# Designing a minibinder for a THUMP domain-containing protein

The target is a THUMP domain-containing protein, or possibly one domain of it: MILIRNFNLLVSTSIYNERNASAELWFTLLMCGDAYPIILNTQYPGLINVLTNLNAKNVISQIKTILEENPRFYNFILKILPIDYTCETDTKIISSVIQQHYQEFINDGDSFKITLKRRQNENIERNNFIEIVSKHIENNVNLENPDKVIRIEVLGNICGISFLNKDEIITKKN

The starting minibinder: MDLFEVFKKNKKLSEKEFKKVLKKKLKDMRKQLAESDYSESIIEILEFVEENYDYIYSLFVKFMKR

Computed backbone of the complex, before any changes:
């Protein structure tokens, strides 16, 4: 299984439903205007990498519109996350990417929170990682009600970084 | 062929008409696949779609109801 090093959507489903979720996503992306979406299973069960030529957050917005009319549109997709940047899984590299780009998304006066999701990377200790990443961000931290979220998805040696407003993650509601 | 444009213009395709259009797109993708580094993932998706046209049609019907 080849992991795409440059992906802009990360999609989850339950184990064994990856083909079904991939087909749902393939249809969605074609209907949004991506003639040839790249969709790959990862080595992590239930997790799918996507590279679309569409703007990932615009895709999220279109899916939200679909789900407003048809909340049960997806049978297999559980979550869709837009990814703004990918890089090698290294705390200094991740911190550098965030430092270079966070002001594009986090305004003066915004509070933020860092969310770290790790799959098969034991070299990153959560508290040390958050300390290193956050020290170069001049905004205030608010863990309970942040204005913005910086989300890091560690997939072994590759990670995805997302700068998120409220409701920019598609989550199937129970 | 751009499925987005075809389907926007024809919101009430019958299942038979939908399958004909989709089969044509799958044929075009298989031709493009011969020239791509991502062939394994695309082949797996195309096989699923070919085995499950009824399910893909149900997504189309739901998508067009908005």
């Amino acid at each position: 299984m080849i992991l795409i090093r440059n992906f802009n959507l990360l999609v989850s489903t339950s184990i064994y439903n990856e083909r079904n979720a991939s087909a749902e996503l393939w249809f969605t992306l074609l209907m949004c205007g991506d003639a040839y979406p790249i969709i790959l299973n990862t080595q992590y069960p239930g997790l799918i990498n996507v590279l679309t030529n569409l703007n990932a957050k615009n895709v999220i917005s279109q899916i939200k519109t679909i789900l407003e009319e048809n909340p049960r549109f997806y049978n297999f997709i559980l979550k869709i996350l837009p990814i703004d940047y990918t890089c090698e899984t290294d705390t200094k590299i991740i911190s550098s990417v965030i430092q270079q780009h966070y002001q594009e998304f986090i305004n003066d006066g915004d509070s933020f929170k860092i969310t770290l999701k790790r799959r098969q990377n034991e070299n990153i200790e959560r508290n040390n990682f958050i300390e290193i990443v956050s020290k170069h961000i001049e905004n205030n931290v608010n863990l309970e009600n942040p204005d913005k979220v910086i989300r890091i998805e560690v997939l072994g040696n590759i990670c995805g970084i997302s700068f998120l407003n409220k409701d920019e993650i598609i989550t199937k509601k129970n | 062929m751009d499925l987005f444009e075809v389907f926007k213009k024809n919101k009430k395709l019958s299942e038979k008409e939908f399958k004909k259009v989709l089969k044509k797109k799958l044929k075009d993708m298989r031709k493009q696949l011969a020239e791509s580094d991502y062939s394994e993932s695309i082949i797996e998706i195309l096989e699923f779609v070919e085995e499950n046209y009824d399910y893909i049609y149900s997504l189309f019907v739901k998508f067009m109801k908005r």

All structures and binding changes described here are computational predictions, not experimental observations.

## Round 1: L59V

Does L59V improve the binder's recognition of the target? No, predicted recognition worsens, so the starting design remains the template, the best design so far. In binder helix 4, Leu59 rests against the target's Glu24, Phe27 and Phe73. Valine keeps the aromatic partners but loses Glu24, probably because it is too short. New contacts from binder Phe7 and Phe18 to target Phe27 do not compensate.

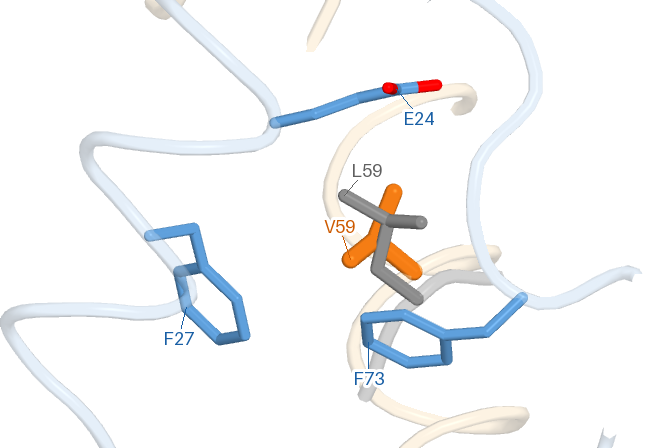
L59V, with the old side chain in gray, the new one in orange, and target Glu24, Phe27 and Phe73 in blue. Throughout, dashed lines are the polar contacts of just the one model drawn; a bond that most other predictions lack is treated as absent in the text.

## Round 2: E47N and L59V

With E47N and L59V together, does the binder become less sticky toward the target? Yes, it is predicted to be less sticky, and neither substitution is kept. Glu47, in binder helix 3, only grazes target Arg19, and asparagine makes no lasting contact. Binder Val59 again loses target Glu24, which may be enough to explain the decline.

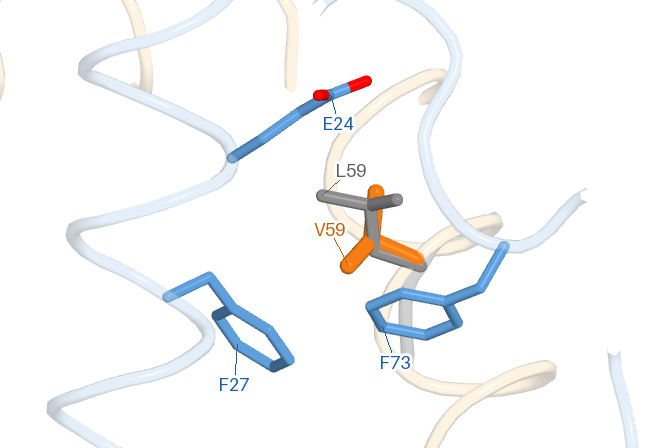
L59V beside target Glu24, Phe27 and Phe73.

## Round 3: S41K and F48Y

Is a variant with S41K and F48Y likely to gain or lose affinity? Likely neither; predicted affinity holds, and the template stays. Both positions lie in binder helix 3. Lys41 touches target Ile39 and Leu40 but gives up serine's hydrogen bond to the Ile39 backbone. Binder Tyr48 covers target Arg19, Asn20 and Ala23 as phenylalanine does, consistent with their similar rings.

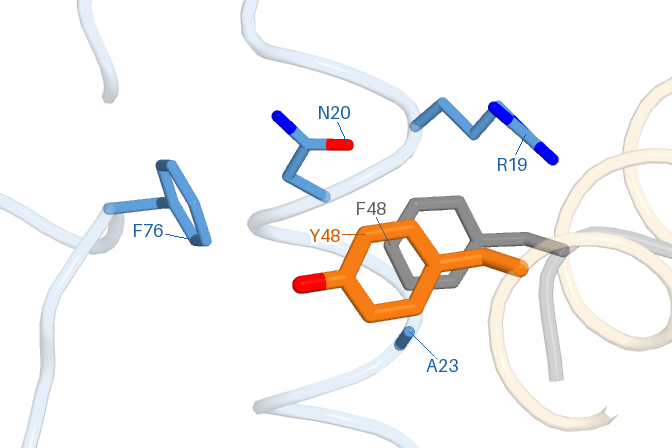
F48Y with target Arg19, Asn20, Ala23 and Phe76.

## Round 4: F18S

Does F18S confer better recognition of the target? No, modelled recognition worsens, and the substitution is dropped. Neither residue at this position in binder helix 2 touches the target steadily, so direct contacts do not explain the result. Binder Tyr55 even gains a hydrogen bond to target Asn75. Perhaps the large ring supports the binder's own fold.

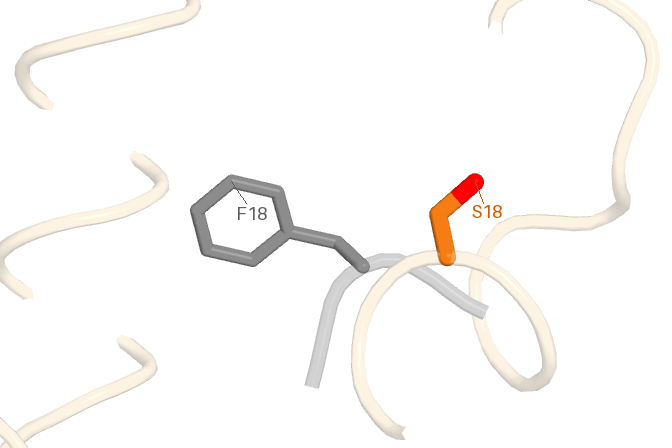
F18S, with the old binder laid onto the new pose and no target residue near enough to draw.

## Round 5: L59Y

Does L59Y make the binder less sticky? No, it is predicted to be about equally sticky, so leucine stays. Tyrosine keeps the contacts with target Glu24, Phe27 and Phe73 and adds hydrogen bonds to Glu24 and Asn75. However, binder Tyr55 loses both its hydrogen bond and its packing with Glu24. The tyrosines may compete for this partner, cancelling any gain.

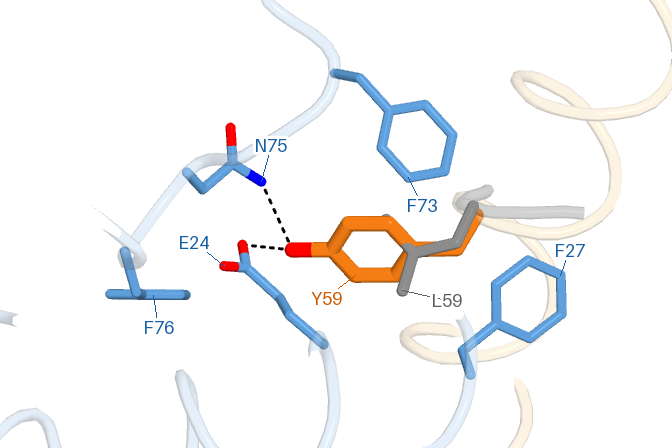
L59Y among target Glu24, Phe27, Phe73, Asn75 and Phe76.

## Round 6: L59M

Is the L59M variant likely to gain or lose affinity? It is predicted to gain, and it becomes the template. Methionine meets the same target residues as leucine: Glu24, Phe27 and Phe73. Elsewhere, binder Phe18, Ile45 and Phe60 pick up target Phe27, Ala23 and Met31, respectively, while binder Tyr55 leaves target Phe76. A flexible, unbranched side chain may let the surrounding helices settle more closely.

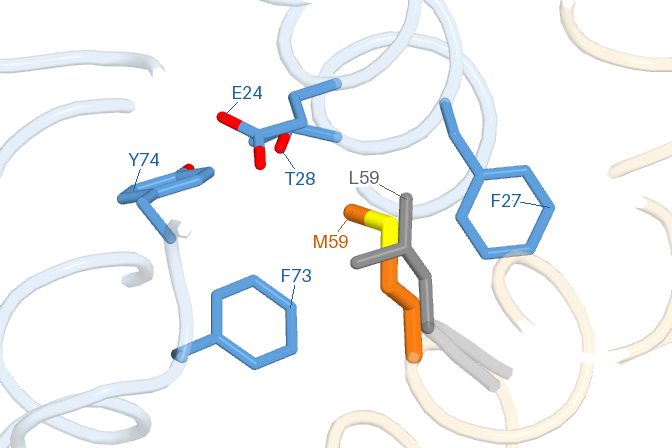
L59M with target Glu24, Phe27, Thr28, Phe73 and Tyr74.

## Round 7: L3I and I45M

Do L3I and I45M improve recognition? Yes, predicted recognition improves, and both enter the template. In binder helix 1, Ile3 touches target Leu30 as leucine does. In helix 3, Met45 retains target Ser22, Ala23 and Trp26 but releases Ile39.

Binder Leu22 and Lys25 now reach target Trp26, and binder Phe7 reaches target Phe27. Fuller coverage of these rings may outweigh the loss of binder Tyr38's contact with target Ile38 and binder Ser41's hydrogen bond to the target backbone. Neither substitution can be credited alone.

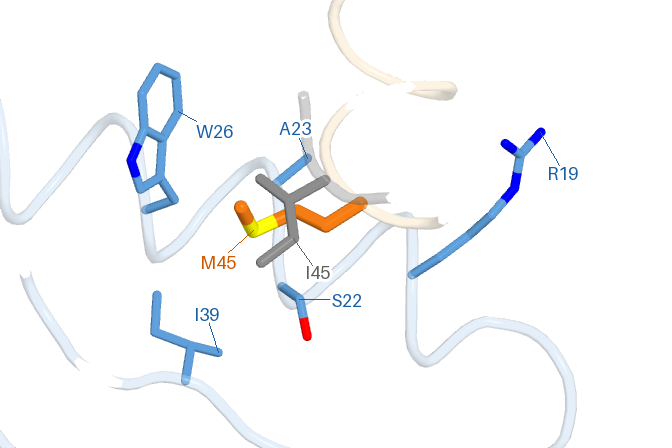
I45M with target Arg19, Ser22, Ala23, Trp26 and Ile39.

## Round 8: F48H

With F48H, does the binder become less sticky? Yes, its predicted hold weakens, so phenylalanine stays. Binder Phe48 spans target Arg19, Asn20, Ala23 and Phe76. Histidine adds a hydrogen bond to Asn20 but loses Ala23 and Phe76, and binder Met45 also comes away from Ala23. The smaller, more polar ring seems a poorer cover for these nonpolar residues.

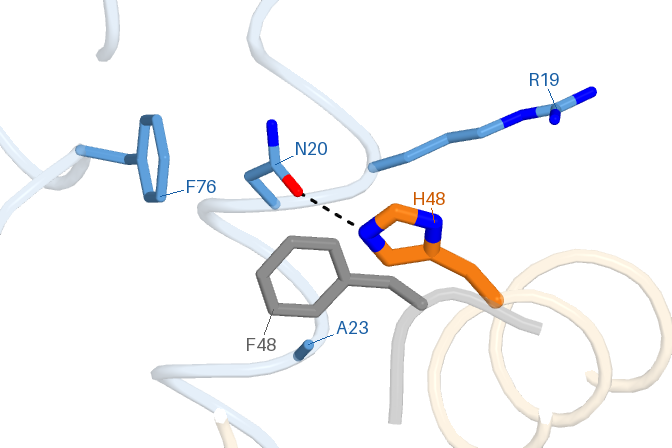
F48H beside target Arg19, Asn20, Ala23 and Phe76.

## Round 9: F7Y

Should F7Y be expected to raise or lower affinity? Probably neither; computed affinity is about the same, and the template is unchanged. Phe7, in binder helix 1, lies against target Phe27 and Met31, whereas tyrosine has no stable target contact. Its hydroxyl may suit that greasy surface poorly, but the lost contacts appear dispensable.

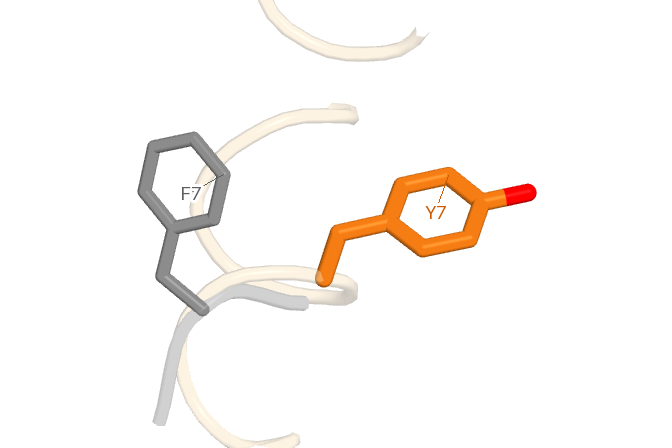
F7Y, with the old binder overlaid on the new pose and no target residue close enough to show.

## Round 10: Y55H

Does Y55H confer improved recognition? No, predicted recognition is far worse, and tyrosine stays. Tyr55, in binder helix 4, hydrogen-bonds to target Glu24 and nestles against Glu24 and Asn75. Histidine preserves these interactions, so they do not explain so large a drop. Binder Phe4 loses target Cys32, but other contacts form. Tyrosine's longer reach may provide better bonding geometry.

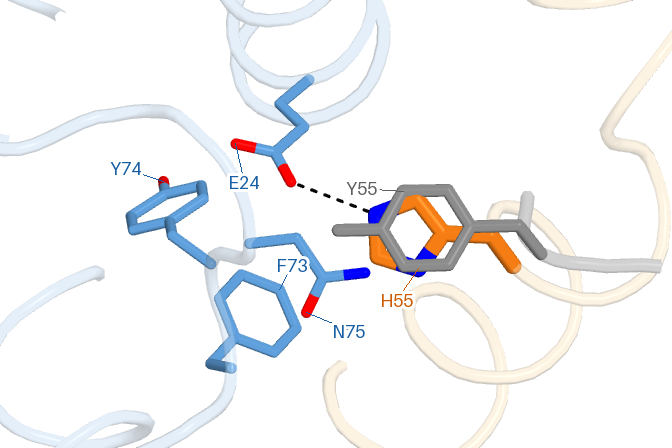
Y55H with target Glu24, Phe73, Tyr74 and Asn75.

## Round 11: K62M

Does K62M leave the binder less sticky? No, it is about as sticky in the prediction, and the substitution is not kept. In binder helix 4, both lysine and methionine lie along target Asn70 and Phe73, and Met62 adds a backbone hydrogen bond to Asn70. This suggests that lysine's charge contributes little here.

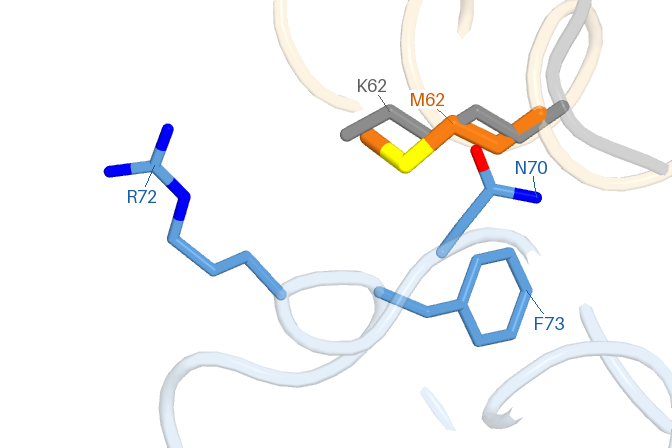
K62M beside target Asn70, Arg72 and Phe73.

## Round 12: F48Y

Is F48Y alone likely to add or cost affinity? Likely neither; modelled affinity holds, and the template keeps phenylalanine. Binder Tyr48 loses target Phe76 but retains Arg19, Asn20 and Ala23. Set beside histidine, which also loses Ala23, this suggests that covering the alanine matters more than reaching Phe76.

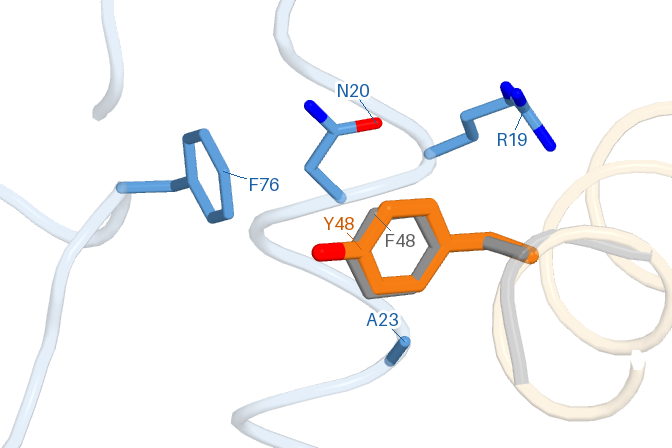
F48Y among target Arg19, Asn20, Ala23 and Phe76.

## Round 13: Y38R

Does Y38R improve recognition of the target? No; predicted recognition is essentially unaffected, and the template stays. Tyr38, in a binder loop, leans on target Leu40, while arginine finds no consistent partner. That loop contact apparently adds little.

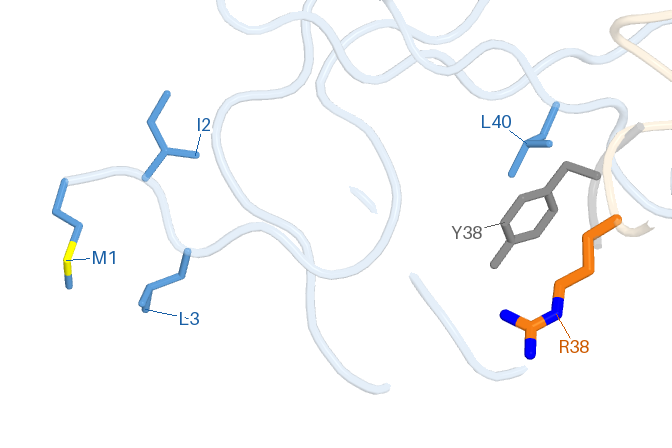
Y38R with target Met1, Ile2, Leu3 and Leu40.

## Round 14: I56F

With I56F, does the binder become less sticky? No, it is predicted to become stickier, and I56F joins the template. Ile56, in binder helix 4, touches only target Phe27. Phenylalanine also reaches target Ala23, which binder Val49 relinquishes. Binder Leu22 gains target Phe27, and binder Met59 gains target Tyr74. The larger ring plausibly fills the space between Ala23 and Phe27, a helical turn apart.

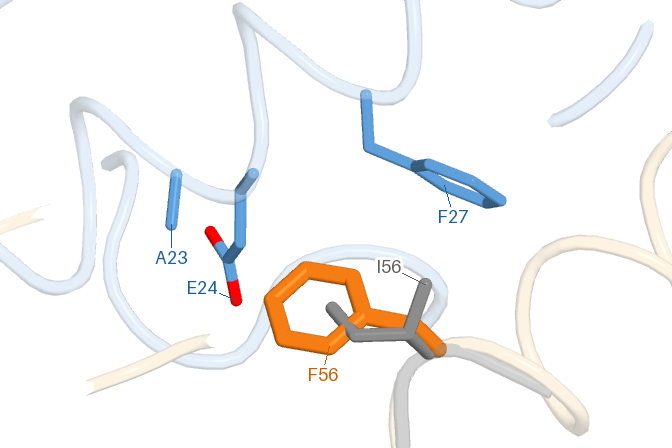
I56F beside target Ala23, Glu24 and Phe27.

## Round 15: Q32N and I42Y

Are Q32N and I42Y together likely to raise or lower affinity? Likely neither; predicted affinity holds, and the pair is not carried forward. In binder helix 2, Asn32 settles against target Tyr36, which glutamine only brushes. In helix 3, Tyr42 keeps isoleucine's contact with target Ile39, meets Trp26, and hydrogen-bonds to Trp26 and the Pro37 backbone. Binder Phe60, however, loses target Met31. That loss, or the cost of stripping water from polar groups, may offset the additions.

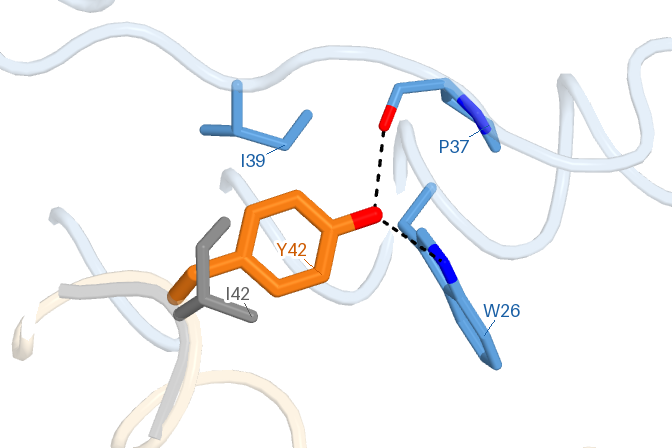
I42Y with target Trp26, Pro37 and Ile39.

## Round 16: V49I and F63A

Do V49I and F63A confer improved recognition? No, computed recognition worsens, and both are dropped. In binder helix 3, Ile49 adds target Ala23 to valine's contact with Trp26. In helix 4, Phe63 covers target Met31, Cys32 and Ile66, but alanine reaches only Met31. Binder Phe4 also shifts from target Met31 and Cys32 toward Asp34 and Ala35. Uncovering this hydrophobic patch is a plausible cause, although neither substitution is tested alone.

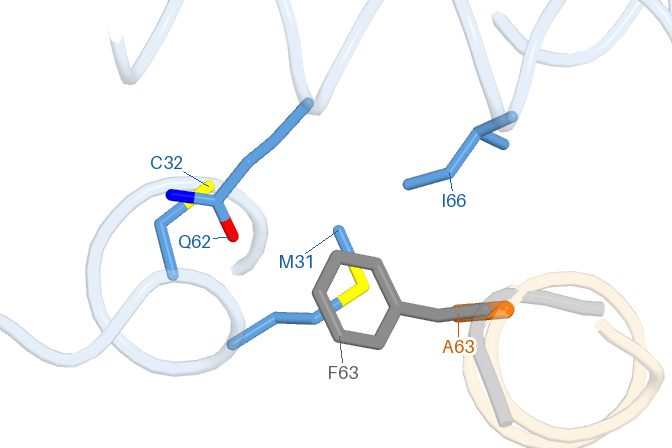
F63A with target Met31, Cys32, Gln62 and Ile66.

## The resulting design

The best design comes from round 14, carries L3I, I45M, I56F and L59M, and is predicted to bind far better than the start, with a confidently modelled interface.

Its sequence: MDIFEVFKKNKKLSEKEFKKVLKKKLKDMRKQLAESDYSESIIEMLEFVEENYDYFYSMFVKFMKR

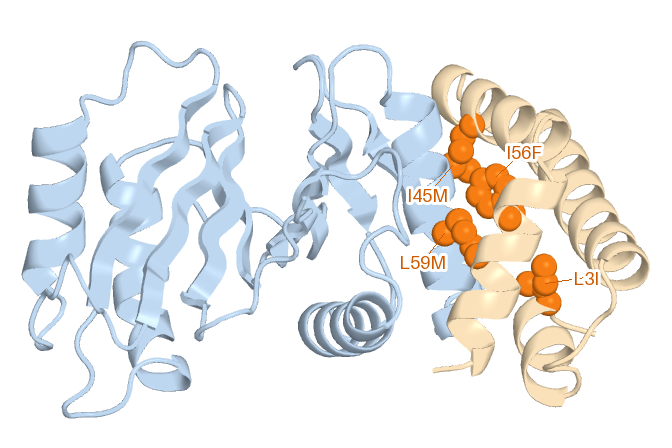
The final complex, with the target pale blue, the binder pale orange, and side chains that differ from the start as orange spheres.

## What this target wants from a binder

The predictions favor broad hydrophobic coverage of the target helix bearing Ala23, Trp26, Phe27 and Met31, extending to nearby Ile66 and Phe73. On the binder, they favor phenylalanine at 56 and flexible methionine at 59, with Met45 and Ile3 supported only as a pair. Position 48 suits phenylalanine or tyrosine, and position 55 strongly prefers tyrosine to histidine opposite target Glu24 and Asn75. Binder Phe18 is worth keeping, as is probably Phe63, while positions 7, 38 and 62 tolerate the substitutions tried.

The predictions argue against valine at 59, serine at 18 and histidine at 48 or 55. Extra hydrogen bonds bring no reliable predicted gain; the favored changes are nonpolar ones that accompany fuller packing around the target's Trp26 and Phe27.